The starting design was a 126-residue nanobody modelled against RaiA, a ribosome-associated translation inhibitor from Bacteroidota. All structures and outcomes described here were computed, and none was measured.

Target sequence: MVIDFQSTNFKADRKLLDFISSKLAKLDHFHDRIVNATVYMKVDHVPDKNNKTLEIKINVADTQLFVTEHDRTFEAATDNALMALKNQLVKYKNRQVSS

Starting nanobody: QVQLVESGGGLVQAGGSLRLSCAASGRTFSINYMGWFRQAQGKEREFVATIAVAFGLTYYTNSVKGRFTISRDDATNTVYLQMNSLKPEDTAIYYCAASLSRGAPPGGDPDDFQYWGQGTQVTVSS

The two are predicted to dock like this:
Amino acid sequence: MVIDFQSTNFKADRKLLDFISSKLAKLDHFHDRIVNATVYMKVDHVPDKNNKTLEIKINVADTQLFVTEHDRTFEAATDNALMALKNQLVKYKNRQVSS
Amino acid sequence: QVQLVESGGGLVQAGGSLRLSCAASGRTFSINYMGWFRQAQGKEREFVATIAVAFGLTYYTNSVKGRFTISRDDATNTVYLQMNSLKPEDTAIYYCAASLSRGAPPGGDPDDFQYWGQGTQVTVSS
């Protein structure tokens, strides 16, 4: 899976990018029709502790799947996003086998 | 807690343009996605376009790509659907929808949208 990272208003360090990459690699094993992913990240300038916003867009054959998460850390947002994406991939796979 | 009001529908000749508006009011700071769906007579409601509030990402159903543009005005909490090069097959009731989902908002599944407007009729004549 090809992964593109786009961060706004902060510098994402290599440890964070490697963490996200390793987590997304598990989706490749789950579904072999994933073309690419784009990970969008920003830190909101608000007093709320949940000021990390992460959105993941995945291109799968003839459709797009995407999730948005808000959390205290990008790592927690990534874990939540992967759970949601796995559920979407199951729905997509099931639609392909039903006629 | 969220109210959506569509406007801008009407009758237009094929090849013409219309711009739909959807004003959101109430607890709008929780909205993560807004979108447009349509329902032609005798058919199921279908996805048209969505916009993600956080990064402004847009997604379109294939039949409207290049003709329709979804946009959002943060200051007024209003979403627009600019519809160009309209065809008779675009005739439908168009619904505005909003999603509060933080995870798994799919591009196109109406079950992931919690709030719906009343709909506005768009009729494209030959």
């Amino acid at each position: 899976m090809v992964i593109d990272f786009q961060s706004t208003n902060f510098k994402a360090d290599r440890k964070l990018l490697d963490f996200i990459s390793s987590k997304l690699a598990k989706l490749d094993h789950f579904h072999d029709r994933i073309v690419n992913a784009t990970v969008y990240m920003k830190v909101d300038h608000v007093p709320d502790k949940n000021n990390k916003t992460l959105e993941i867009k995945i291109n799968v054959a003839d459709t797009q799947l995407f999730v948005t998460e808000h959390d205290r850390t990008f790592e927690a947002a990534t874990d939540n996003a992967l759970m949601a994406l796995k559920n979407q991939l199951v729905k997509y796979k099931n639609r392909q086998v039903s006629s | 807690q969220v109210q959506l009001v569509e406007s801008g529908g009407g009758l237009v000749q094929a090849g013409g343009s219309l711009r739909l508006s959807c004003a959101a009011s109430g607890r709008t700071f929780s909205i993560n996605y807004m979108g447009w769906f349509r329902q032609a007579q005798g058919k199921e409601r279908e996805f048209v376009a969505t916009i993600a509030v956080a990064f402004g990402l847009t997604y379109y159903t294939n039949s409207v790509k290049g003709r329709f543009t979804i946009s959002r005005d943060d200051a007024t909490n209003t979403v627009y659907l600019q519809m160009n090069s309209l065809k008779p097959e675009d005739t439908a009731i168009y619904y505005c929808a909003a999603s509060l989902s933080r995870g798994a908002p799919p591009g196109g599944d109406p079950d992931d949208f919690q709030y719906w407007g009343q709909g506005t009729q768009v009729t494209v004549s030959s």

Residues are numbered sequentially along each chain, without an antibody numbering scheme. The nanobody sat against the target's β-strands. In CDR1, N32 hydrogen-bonded to target H70, and Y33 to target T68. In CDR2, the backbone of A54 bonded to target K42, while F55 rested on target Y40, M41, K42, T53 and E55. Nearby, L57 lay against target Y40 and E55, and Y59 against target Q64. In CDR3, R102 and G103 made backbone-to-backbone hydrogen bonds with target T68, and R102 also touched target H70.

Each round mutated the nanobody and compared the result with the working design, the highest-ranked sequence up to that point.

## Round 1

Y33→R + P106→Q was predicted to be damaging. In CDR3, Q106 reached target Q64 and L65, where proline had only grazed target F66. R33, however, lost the tyrosine's hydrogen bonds to target T68, which may have outweighed the new contacts.

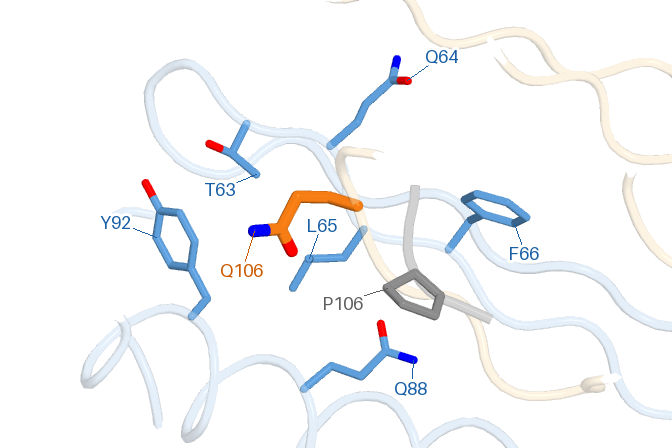
P106→Q near target Q64, L65 and F66, with the old side chain gray, the new one orange and target residues blue. The close-ups each come from a single predicted structure, whose polar contacts are dashed; only those that persist from model to model count as bonds in the text.

## Round 2

F55→S + P106→N gave a large predicted loss. The variant could not be placed reliably, so its contacts are unknown. Serine is far too small to cover the target surface that F55 had occupied between Y40 and E55, a plausible cause, although N106 may have contributed.

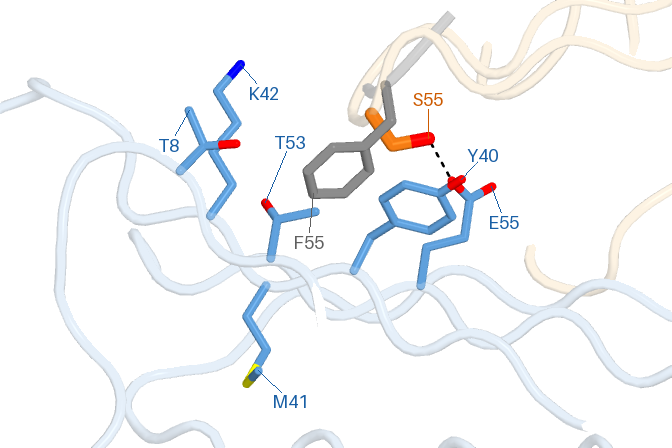
F55→S beside target Y40, M41, K42, T53 and E55.

## Round 3

With N32→W + Y59→H, predicted affinity decreased sharply, and again no dependable pose emerged. Bulky tryptophan replaced a small hydrogen-bond partner of target H70, and histidine offered a smaller ring to target Q64. Either could have unsettled the fit.

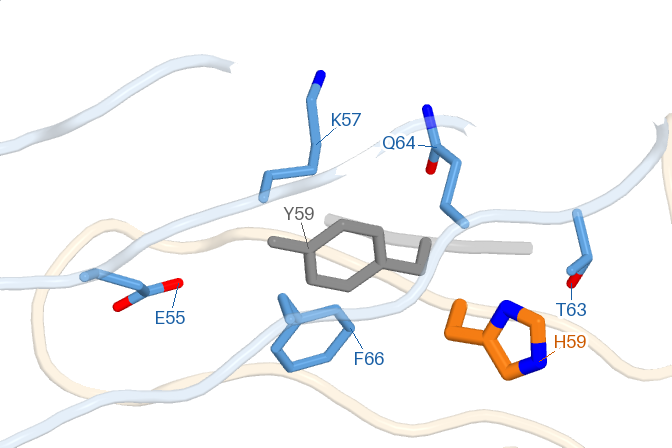
Y59→H near target K57, Q64 and F66.

## Round 4

F55→Y + Y59→T + A104→G ranked far lower, with the binding mode left uncertain. The mutations added a hydroxyl to the closely surrounded F55 ring, removed the ring beside target Q64, and deleted a methyl that had brushed target F66 and Q88. Their effects could not be separated.

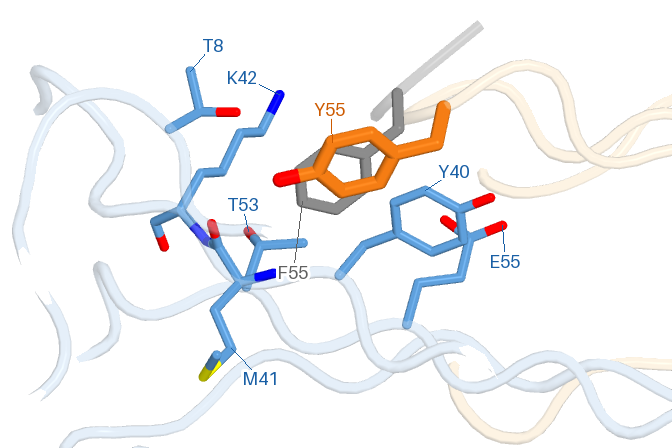
F55→Y among target Y40, M41, K42, T53 and E55.

## Round 5

G103→V + P106→L was predicted to be advantageous. G103 had offered a backbone bond to target T68; valine instead nestled against target V67, A84 and Q88, where strand meets helix. L106 lay against target Q64 and F66 and formed a backbone bond with Q64. Unlike proline, leucine has a backbone NH to donate, although the losing variants with Q106 and N106 had one too.

Elsewhere, A104 gained a backbone bond to target F66, A52 met the same residue, and L57 reached target K57. CDR3 appeared to pair more extensively with the target strand. This variant became the working design.

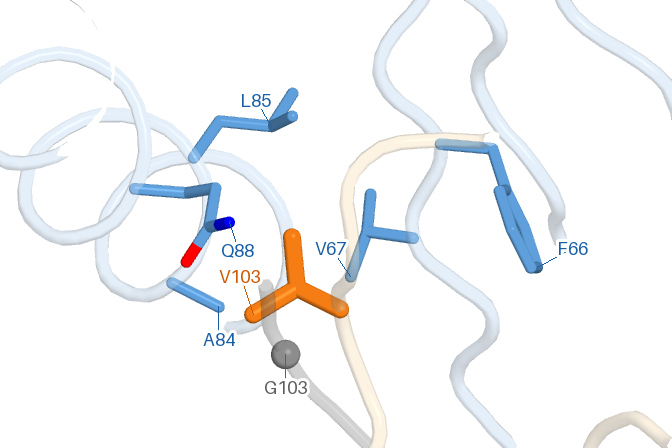
G103→V near target V67, A84 and Q88, with the old binder laid onto the new pose.

## Round 6

A54→L + P105→L + G107→P produced a large predicted loss and no trustworthy pose. A54 had bonded through its backbone to target K42, P105 had skimmed target Q64, L65 and Q88, and G107 had lacked a lasting contact. Crowding by leucine or stiffening by proline could be responsible.

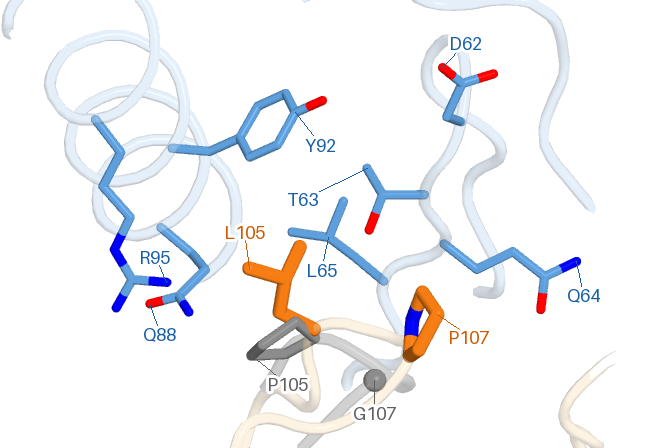
P105→L + G107→P near target Q64, L65 and Q88.

## Round 7

Predicted affinity increased greatly with Y33→L + A52→T + P105→T. L33 kept the contact with target F66 that tyrosine had by then adopted. T52 also stayed against F66 while adding packing and a hydrogen bond with target E55. Threonine suits such a spot, offering a methyl to a ring and a hydroxyl to a carboxylate.

T105 settled against target L65, which proline had only skimmed, and L106 gained contact with target K57. No mutation could be credited alone, and all three entered the working design.

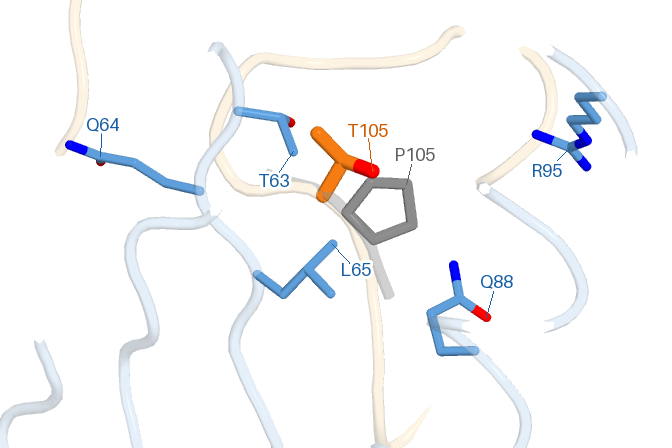
P105→T beside target Q64, L65 and Q88.

## Round 8

S101→G + L106→G ranked far lower. G106 kept the backbone bond to target Q64 and added one to target T63, but leucine's packing against target K57, Q64 and F66 vanished. G101 lost a faint touch on F66. Backbone bonds apparently could not make up for lost packing and a floppier loop.

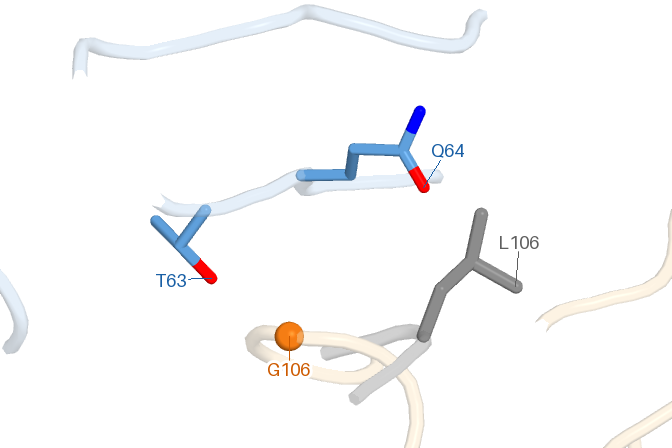
L106→G near target T63 and Q64, with the old binder laid onto the new pose.

## Round 9

Y59→F + R102→I + A104→M was predicted to be severely damaging. I102 retained the backbone bond to target T68 but gave up arginine's packing and salt bridge with target E69. F59 shifted from target Q64 to target K57, which L106 no longer reached. M104 made the same contacts with target F66 as alanine, so its bulk brought no evident benefit.

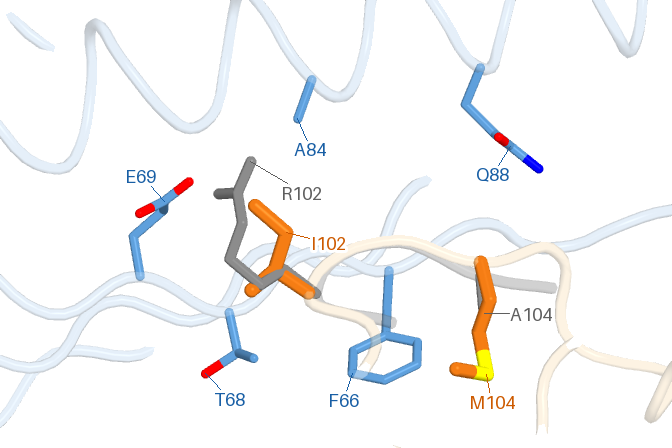
R102→I + A104→M near target F66, T68 and E69.

## Round 10

N32→H + A104→G brought a predicted gain. H32 lightly touched target F66, T68 and H70, whereas asparagine had by then only grazed F66. G104 gave up packing against F66 but kept its backbone bond there. These contacts do not readily explain the gain, though glycine may let the loop lie more comfortably along the strand. Both mutations joined the working design.

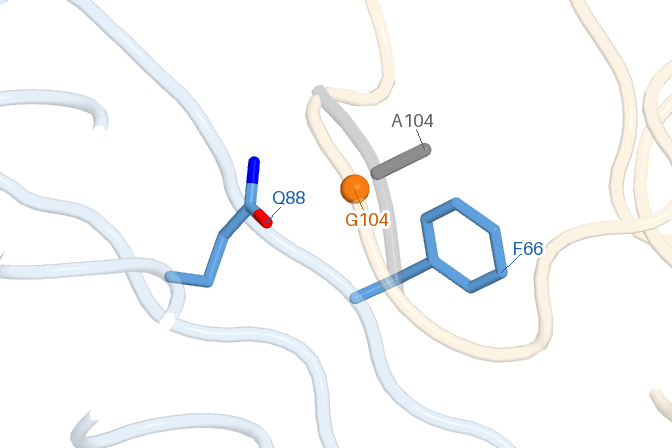
A104→G beside target F66 and Q88.

## Round 11

L33→Y + V103→H + G104→A led to a large decrease in predicted affinity. Y33 still met target F66, and H103 touched target V67, A84 and Q88 as valine had. A104 regained packing on F66 and added a backbone bond to Q88, while F55 lost target T53. Contacts alone explain little here, but a polar ring may fit poorly in valine's largely nonpolar niche.

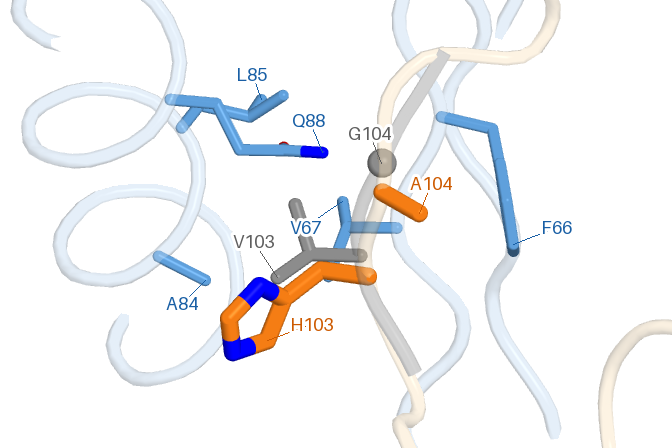
V103→H + G104→A near target F66, V67, A84 and Q88.

## Round 12

V103→M + G104→N ranked lower. Methionine kept target V67 and A84 but lost Q88, while N104 preserved the backbone bond to target F66 and added packing there. Compact, branched valine may fill this niche better than a long, flexible chain, though N104 could share responsibility.

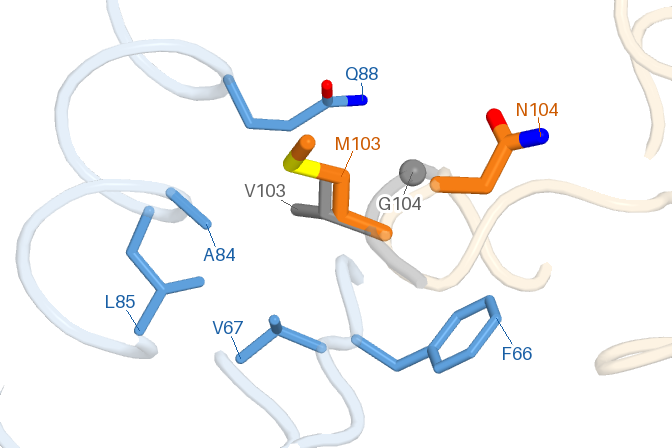
V103→M + G104→N near target F66, V67, A84 and Q88.

## Round 13

R102→K + P110→E was predicted to be tolerated, with no clear change. K102 kept the backbone bond to target T68 and formed a salt bridge with target E69, which arginine lacked in this working design. Neither residue at CDR3 position 110 engaged the target consistently. The new charge pair brought no net advantage, and the working design stood.

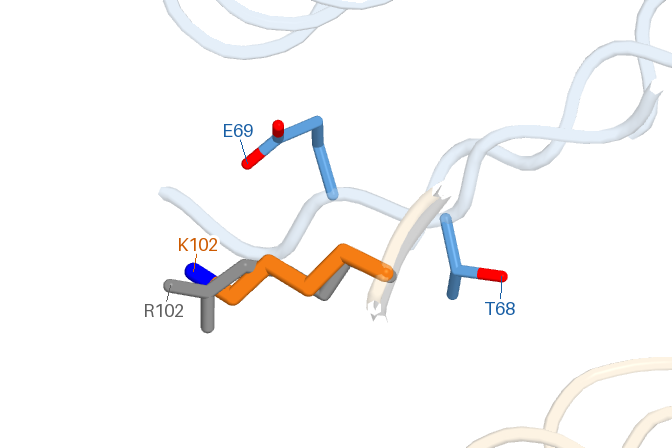
R102→K beside target T68 and E69.

## Round 14

A large predicted loss followed L57→F + S101→T + R102→F. F102 kept the backbone bond to target T68 and gained packing against target V67, E69 and A84, while T101 grazed target F66 much as serine had. F57 stayed on target E55 but traded target Y40 for K57. Leaving Y40, or removing a positive charge near E69, may have cost more than the extra packing supplied.

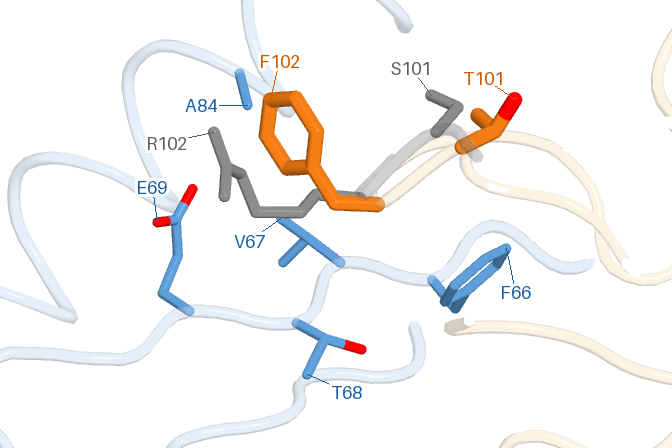
R102→F + S101→T near target F66, V67, T68, E69 and A84.

## Round 15

L33→V + V103→S + L106→Y was predicted to be strongly damaging. S103 hydrogen-bonded to target Q88 but lost target A84. Y106 kept leucine's contacts, adding target L65 and a hydrogen bond to target E55. V33 still met target F66, but T52 no longer did. The new polar bonds apparently failed to compensate for disturbed nonpolar packing.

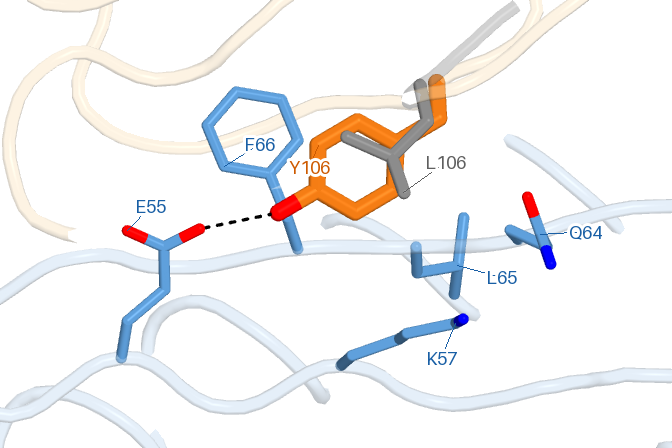
L106→Y among target E55, K57, Q64, L65 and F66.

## Round 16

Predicted affinity decreased with F55→L + Y59→F + T105→V. L55 kept most of phenylalanine's partners but lost target M41, and neighboring A54 lost its backbone bond to target K42. F59 and V105 remained against target Q64 and L65, respectively. The broad ring at position 55 may help seat CDR2, although the two deleted hydroxyls could also matter.

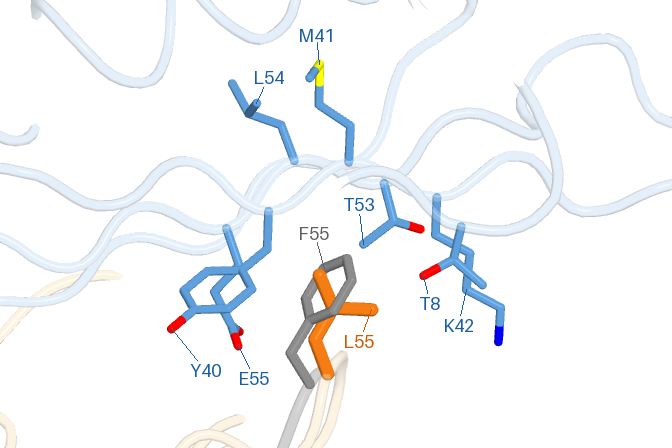
F55→L beside target Y40, M41, K42, T53 and E55.

## Round 17

A54→S + D112→S ranked about level with the working design, which was retained. S54 preserved the backbone bond to target K42. In CDR3, S112 lost aspartate's salt bridge with target R95, suggesting that this charge pair contributed little, unless S54 offset its loss.

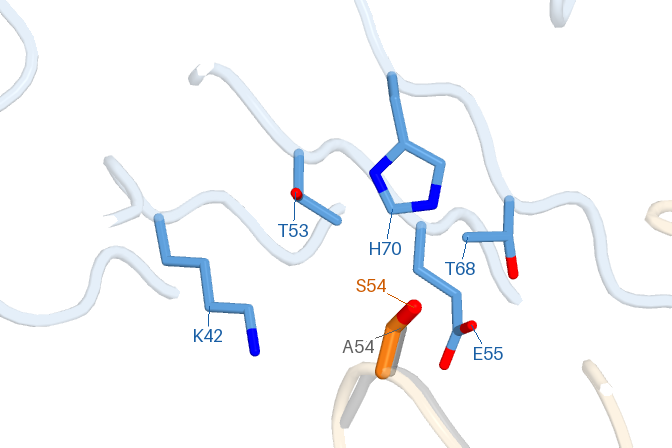
A54→S near target K42, T53 and E55.

## Round 18

L33→F + D112→N gave a predicted loss. F33 lay against target F66 as leucine had, and N112 lost the salt bridge with target R95. Because losing that bridge had been tolerated alongside S54, the larger ring at position 33 is the likelier cause, though it was not tested alone.

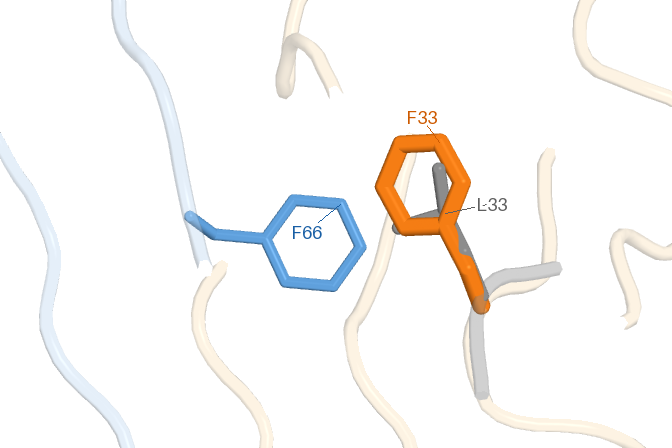
L33→F beside target F66.

## What the predictions favor

The working design from round 10 was the best overall. It ranked far higher than the start, had a confidently predicted interface, and carried N32→H + Y33→L + A52→T + G103→V + A104→G + P105→T + P106→L.

Final nanobody: QVQLVESGGGLVQAGGSLRLSCAASGRTFSIHLMGWFRQAQGKEREFVATITVAFGLTYYTNSVKGRFTISRDDATNTVYLQMNSLKPEDTAIYYCAASLSRVGTLGGDPDDFQYWGQGTQVTVSS

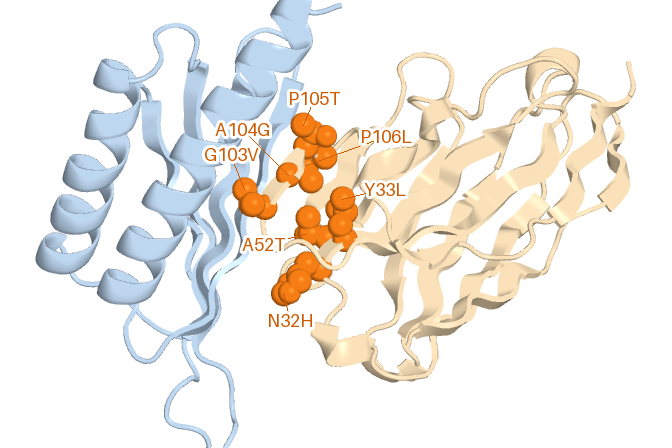
The final complex, with the target pale blue, the binder pale orange and side chains that differ from the start as orange spheres.

Since mutations always came in groups, preferences at single positions remain inferences. The predictions favor a CDR3 that runs along the target strand, with binder positions 102, 104 and 106 bonding to the backbone of target T68, F66 and Q64. Along that loop they favor a positive residue at 102, compact nonpolar valine at 103 against target V67, A84 and Q88, glycine at 104, threonine at 105 against target L65, and leucine at 106 against target K57, Q64 and F66.

Around target F66, they favor binder L33 and T52, the latter also bonding to target E55. They also favor keeping binder F55 and L57 against target Y40 and E55, a small residue at 54 beside target K42, and Y59 against target Q64. Binder positions 110 and 112 appeared more forgiving.

Changes to avoid, by these predictions, include replacing the binder's F55, removing the side chain at 106, placing rings at 33, and putting polar or long residues at 103. Extra hydrogen bonds and salt bridges were no guarantee of a predicted gain, especially when close nonpolar packing was lost.